# A minibinder's strand, loop and helix against an Hpt domain

The starting design was a 76-residue minibinder that laid its third strand, the following loop and its second helix against a largely helical surface. That surface belonged to an Hpt domain-containing protein from Oscillospiraceae.

Target sequence: MKLEQAADSLKMDLKTTLSRFGGQEQLLMRFLTRLPGDPTFRQLEDAMAAKDWKMVEMSAHTLKGVAANLGLEELRFACDAVVVAVRQGRTEQLPQLMPAVREAFESACRIIGQLEG

Starting binder sequence: MSEEDLRRMREEGLILIRKYGFSVDEDRPFIELKNGEPYVYFYDEDGNELTFVIDAEDADEFLRDLEYFLEIASER

Computed backbone of the complex, before any changes:
Amino acid sequence: MKLEQAADSLKMDLKTTLSRFGGQEQLLMRFLTRLPGDPTFRQLEDAMAAKDWKMVEMSAHTLKGVAANLGLEELRFACDAVVVAVRQGRTEQLPQLMPAVREAFESACRIIGQLEG
Amino acid sequence: MSEEDLRRMREEGLILIRKYGFSVDEDRPFIELKNGEPYVYFYDEDGNELTFVIDAEDADEFLRDLEYFLEIASER
Repeated sequence: MKLEQAADSLKMDLKTTLSRFGGQEQLLMRFLTRLPGDPTFRQLEDAMAAKDWKMVEMSAHTLKGVAANLGLEELRFACDAVVVAVRQGRTEQLPQLMPAVREAFESACRIIGQLEG
Repeated sequence: MSEEDLRRMREEGLILIRKYGFSVDEDRPFIELKNGEPYVYFYDEDGNELTFVIDAEDADEFLRDLEYFLEIASER
């Protein structure tokens, strides 16, 4: 799968996203291909299991930032909802918010895993 | 975001950028707001401009996210 096809599947605005990387396709590819192996989502899930709400907020915020710069809007929105809930002290909402984060992350990882250099 | 946060972002952010081998244009701010969104501008060794949005509530969040991006961008 070529970068343009993957961007379409990811619903990524490729032009805007690529411009953040100085137009360097190989750099954007490095960030994208690193995402499936990135420890942040695992850290978010581990923090949820431990009820470590500070770590949940920090991990979700990092993932939100990654998603924003990669143009992954579904993942960004899902992570933002988690961050907002923790900041508002509404941690009882987190279990119902996490499925959207997991689905968006796993969907992005499946598409990214089909990328060719 | 406090004046102290902004000072820390500028001072400590520059240290981080240089730590990872990037540079800034010293004649202009490397952190700018566009439509209320904070953007960070820096340059690699080849002169390519990198521009990332870092939406943070304080200096600690800003610096953490900045370092995350710098580390990945500096890999080979």

The binder's strand made backbone hydrogen bonds with target Arg20, Gly22 and Asn69. In its loop, Asp55 and Glu57 formed salt bridges with target Lys64 and Arg87. Along its helix, Tyr68, Phe69 and Ile72 covered a patch around target Phe31 and Val66.

All structures and effects described here were computed, and none was confirmed by experiment. Each candidate was built on and compared with the baseline, meaning the best design up to that point.

## The helix face and the neighbouring strand

Adding Thr51Asp/Glu57Asp/Phe69Asp to the binder was predicted to make binding much weaker. Binder Phe69 had rested against target Phe31, Val66 and Asn69, whereas aspartate offered only a hydrogen bond to that asparagine. Binder Asp51 kept its backbone bond and Asp57 its salt bridge, so the likeliest cost was placing a charge in a hydrophobic patch.

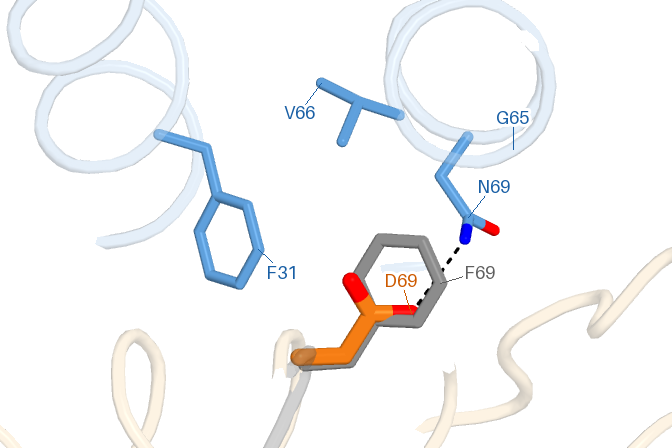
Phe69Asp is shown with the old side chain gray, the new one orange, and target Phe31, Gly65, Val66 and Asn69 blue. Throughout, dashed lines are the polar contacts of just the one model drawn; a bond that most other predictions lack is treated as absent in the text.

Relative to the baseline, Arg64Tyr/Phe69Ile/Ile72Asp seemed to strongly disfavor complex formation in the model. Binder Tyr64 settled against target Thr62, but Ile69 hardly reached the patch that phenylalanine had covered. Binder Asp72 gained a salt bridge to target Arg34, while losing Arg30 and sitting near the like charge of Asp38. Either loss of hydrophobic coverage could have contributed.

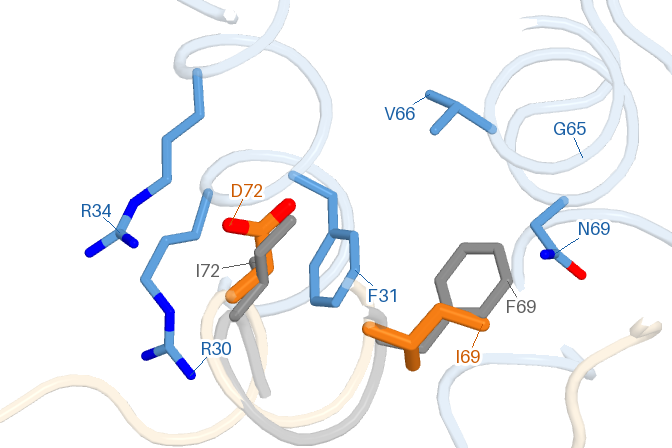
Ile72Asp and Phe69Ile are shown with target Arg30, Phe31, Arg34, Val66 and Asn69.

Glu49Lys/Val53Ile/Glu61Asp was predicted to be about neutral for binding, and was not kept. Binder positions 49 and 53 held the target through backbone hydrogen bonds, which survived the new side chains. The shorter Asp61 still reached target His61 and Arg87, preserving the chemistry of the glutamate.

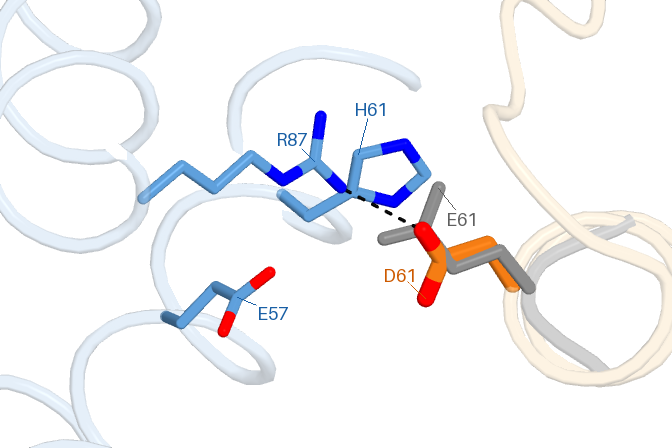
Glu61Asp is shown with target Glu57, His61 and Arg87.

For the candidate Val53Asn/Arg64Phe/Tyr68Ala, modelled binding deteriorated sharply. Binder Tyr68 had hydrogen-bonded to target Asp38 and leaned on Val66, and alanine kept no stable contact. Binder Asn53 retained its backbone bond and Phe64 added packing against target Thr62, leaving the missing tyrosine as the main suspect.

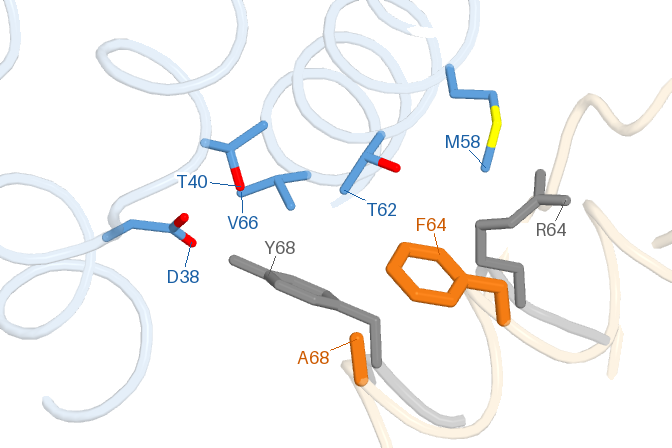
Tyr68Ala and Arg64Phe are shown with target Asp38, Thr40, Met58, Thr62 and Val66.

The Glu49Tyr/Phe69Asn/Glu75Tyr changes hurt predicted binding badly. The small, polar asparagine at binder position 69 only grazed target Phe31 and Asn69, probably leaving the hydrophobic patch poorly covered. Binder Tyr75 lay against target Arg34, but gave up the glutamate's salt bridge there and the backbone bond to Arg30, a second plausible cost.

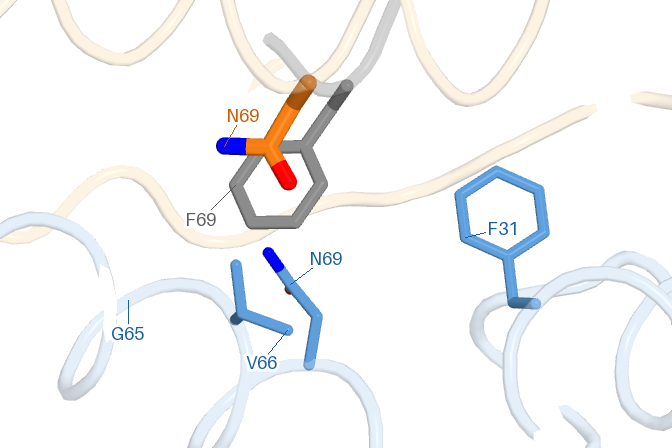
Binder Phe69Asn is shown with target Phe31, Gly65, Val66 and Asn69.

Adding Glu49Lys/Leu50Ile/Val53Ile was expected to make little difference to binding, and the starting design remained the baseline. Binder Ile50 kept target Leu27 but lost Phe21, while Ile53 picked up packing against target Arg20. With its backbone bonds intact, the strand apparently tolerated this modest redistribution of side-chain contacts.

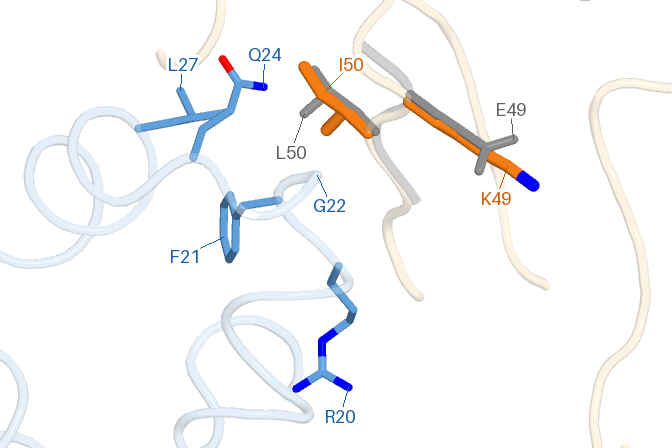
Leu50Ile and Glu49Lys are shown with target Arg20, Phe21, Gly22, Gln24 and Leu27.

## The loop and the target's basic rim

Against the baseline, Glu61Val/Arg64Met/Ile72Gln was computed to disfavor complex formation. Valine at binder position 61 could not replace the salt bridge to target Arg87 and scarcely met His61. Binder Gln72 stayed on target Phe31 but let go of Arg30 and Arg34. Binder position 64 was marginal before and after, so the other two changes were the more probable causes.

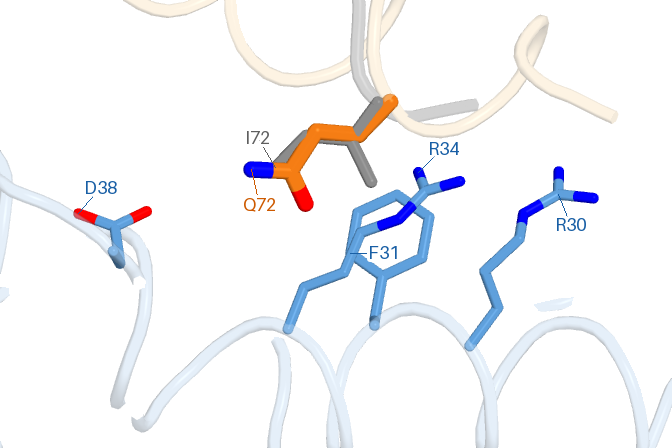
Ile72Gln is shown with target Arg30, Phe31, Arg34 and Asp38.

Thr51Ile/Asp55Glu/Glu57Asp was predicted to be detrimental to binding. Yet binder Ile51 kept the backbone bond to target Arg20, and the two loop acids still paired with target Lys64 and Arg87. Nearby, binder Phe52 traded target Arg20 for Phe31. These contacts did not explain the decline.

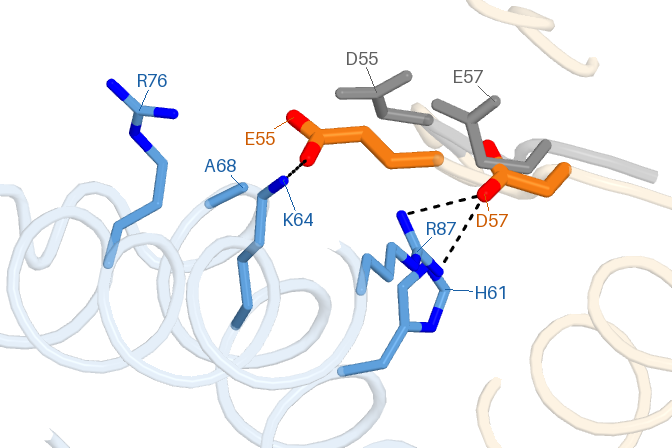
Asp55Glu and Glu57Asp are shown with target His61, Lys64, Arg76 and Arg87.

With Asp55Glu/Glu57Ile/Phe69Leu, modelled binding improved, and this candidate became the baseline. The longer binder Glu55 lay along target Lys64 and formed salt bridges with both it and Arg76, despite approaching Asp80. Binder Ile57 packed against target Arg87 without a salt bridge, and Leu69 kept a hydrophobic contact with target Val66.

No single change could take the credit. Asp55Glu had also appeared in the previous candidate, where it did not reach target Arg76, so its value may have depended on its neighbours.

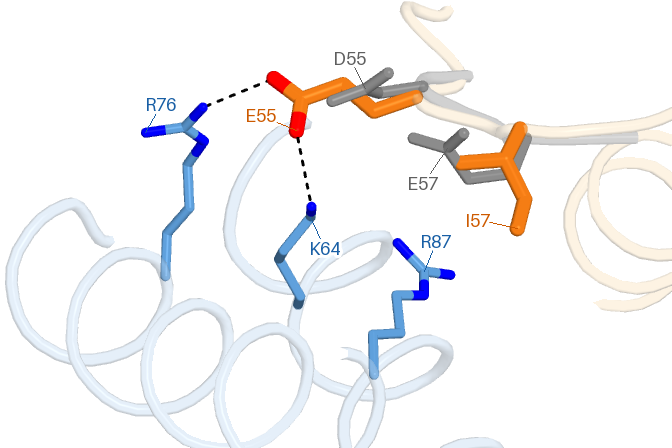
Asp55Glu and Glu57Ile are shown with target Lys64, Arg76 and Arg87.

## The strands and the central hydrophobic patch

The Pro38Phe/Glu49Lys/Val53Ile changes helped predicted binding, and all three were carried into the new baseline. Binder Ile53 and Thr51 now packed against target Arg20, although Lys49 lost the backbone bond to target Gly22. Binder position 38 made no lasting target contact as either proline or phenylalanine.

The changes at 49 and 53 had twice been part of neutral candidates. That hinted at an indirect effect of Phe38, perhaps because proline fits poorly in a strand, but the baseline had also changed in the meantime.

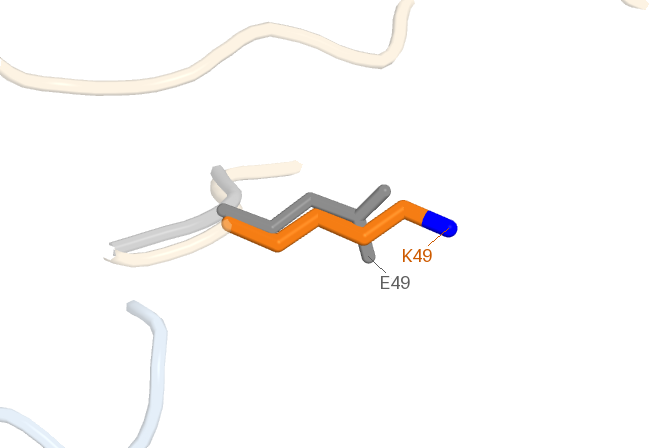
Glu49Lys is shown, with no target residue near enough to be drawn.

Adding Ile53Val/Ile57Glu/Leu69Phe, which restored three starting residues, was expected to make binding weaker. Binder Glu57 regained its salt bridge to target Arg87, and Phe69 spread across target Phe31, Gly65, Val66 and Asn69. However, binder positions 51 and 53 lost their packing against target Arg20, as did Glu55 against target Lys64. Those losses may have outweighed the gains, a reason to look beyond a changed residue's own contacts.

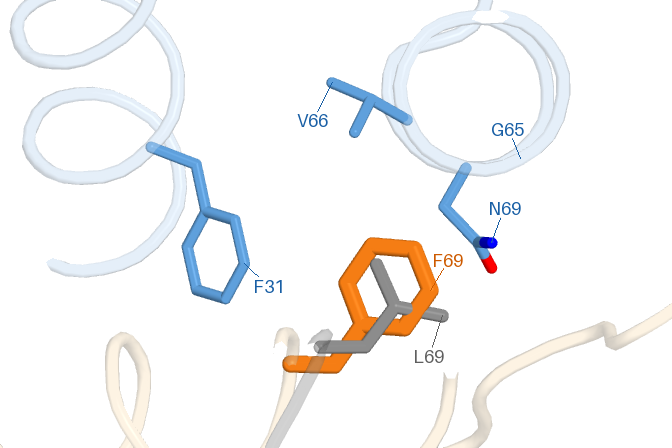
Leu69Phe is shown with target Phe31, Gly65, Val66 and Asn69.

Relative to the baseline, Lys49Glu/Leu50Tyr/Leu69Phe appeared in the prediction to disfavor the complex greatly. Binder Glu49 recovered the backbone bond to target Gly22, but Tyr50 held only target Leu27, where leucine had also met Phe21. The return of binder Phe69 again coincided with lost packing at target Arg20 and Lys64. Two larger rings may have been hard to accommodate together.

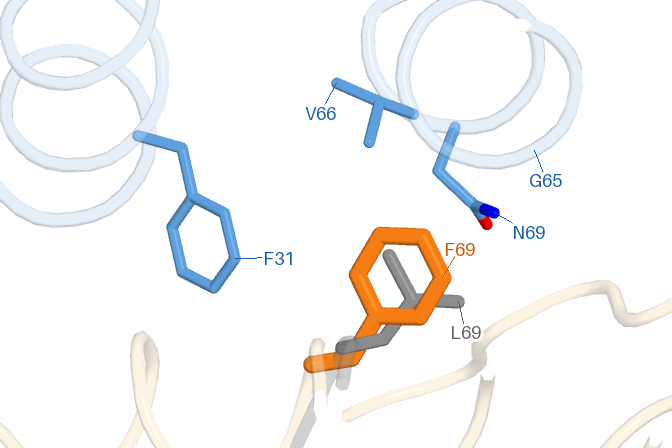
Leu69Phe is drawn beside target Phe31, Gly65, Val66 and Asn69.

## The helix and the loop leading into it

Lys49Asn/Glu55Trp/Asp65Tyr was computed to be highly detrimental to binding. Binder Trp55 lay against target His61 but had no charge to offer Lys64 or Arg76. Binder Tyr65 exchanged the aspartate's hydrogen bond to target His61 for contacts with Gly65 and Val66. Aromatic bulk seemed a poor substitute for acids beside this basic stretch of the target.

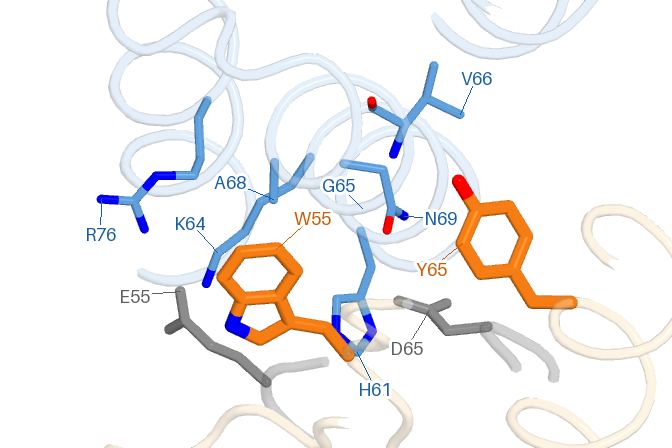
Glu55Trp and Asp65Tyr are shown with target His61, Lys64, Gly65, Val66 and Arg76.

For Ala56Val/Ile57Asp/Tyr68Trp, predicted binding fell steeply. In the baseline, binder Tyr68 hydrogen-bonded to target Arg34, Asp38 and Thr40 while resting on Thr62 and Val66. Tryptophan, larger and lacking the hydroxyl, merely brushed target Asp38, which was probably the main cost. Binder Asp57 gained a salt bridge to target Arg87, but Glu55 lost its own to target Arg76.

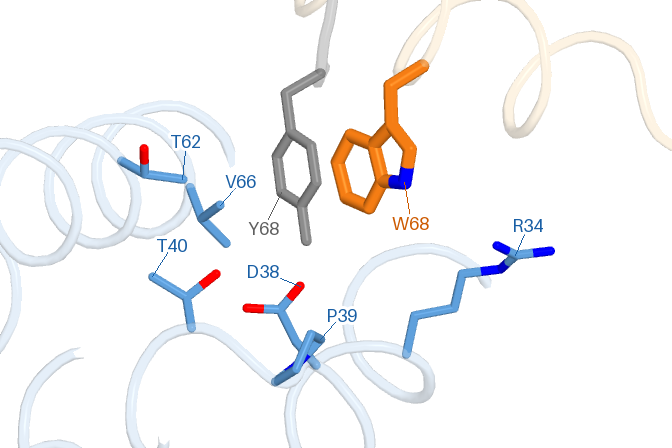
Tyr68Trp is shown with target Arg34, Asp38, Thr40, Thr62 and Val66.

The Ala56Leu/Leu69Ile/Ala73Leu changes severely hurt modelled binding. Binder Ile69 met target Phe31 in place of Val66 and Asn69, while Leu73 reached further, to target Phe21 and Leu27. Binder Leu56 made no stable contact, and Glu55 again lost target Arg76. Extra bulk at 73 or different branching at 69 may have shifted how the helix sat.

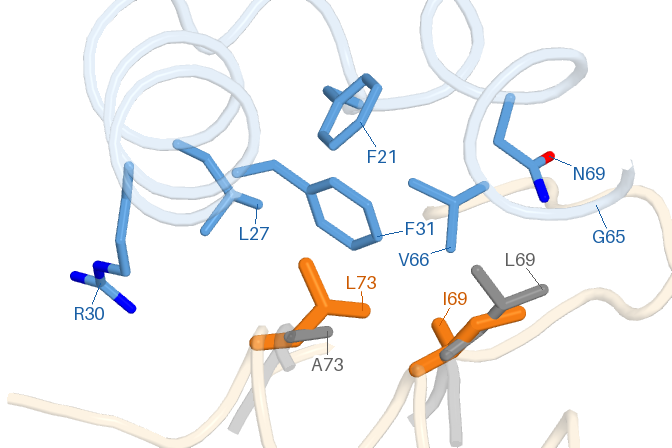
Ala73Leu and Leu69Ile are shown with target Phe21, Leu27, Phe31, Val66 and Asn69.

Adding Asp44Asn/Tyr68His/Leu69Pro was predicted to make binding far weaker. Binder Asn44 preserved a hydrogen bond to target Gln24, but His68 retained only the bond to target Asp38 from the tyrosine's network. Binder Pro69 left target Val66 and Asn69 for Phe31. Because proline lacks a backbone amide hydrogen, it may also have distorted the helix.

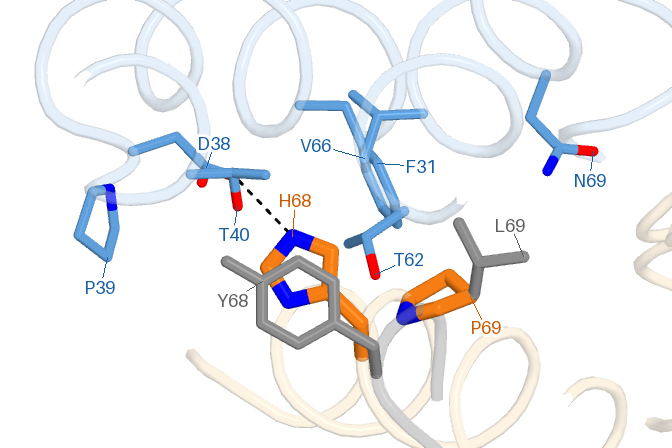
Tyr68His and Leu69Pro are shown with target Phe31, Asp38, Thr40, Thr62, Val66 and Asn69.

## The whole interface

The best design carried Pro38Phe/Glu49Lys/Val53Ile/Asp55Glu/Glu57Ile/Phe69Leu. It was predicted to bind far better than the starting design, with a confidently modelled interface.

Final binder sequence: MSEEDLRRMREEGLILIRKYGFSVDEDRPFIELKNGEFYVYFYDEDGNKLTFIIEAIDADEFLRDLEYLLEIASER

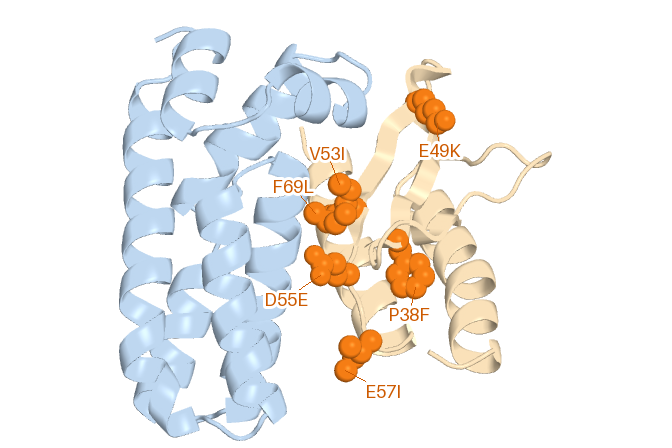
The final complex is shown with the target pale blue, the binder pale orange, and side chains that differ from the start as orange spheres.

At the centre, the predictions favored a binder helix that covered target Phe31 and Val66, with tyrosine at 68, leucine at 69, isoleucine at 72 and a small alanine at 73. Tyrosine suited the border of that patch, where it could both pack and hydrogen-bond. Every candidate that replaced it fared much worse, as did those with aspartate, asparagine, isoleucine or proline at 69. Since changes always came in groups, these preferences remained inferences.

At the rim, the predictions favored binder acids: Glu55 for target Lys64 and Arg76, Glu61 for target Arg87, Asp65 for target His61, and Glu75 for target Arg34. Binder position 57 did not appear to need a charge, and isoleucine served there.

Along the strand, they favored backbone hydrogen bonds to target Arg20 and Asn69, supported by aliphatic side chains at binder positions 50 and 53, while position 49 accepted either charge. The changes to avoid were those that put polar residues on the hydrophobic patch, removed the tyrosine, or traded the rim's paired acids for uncharged side chains.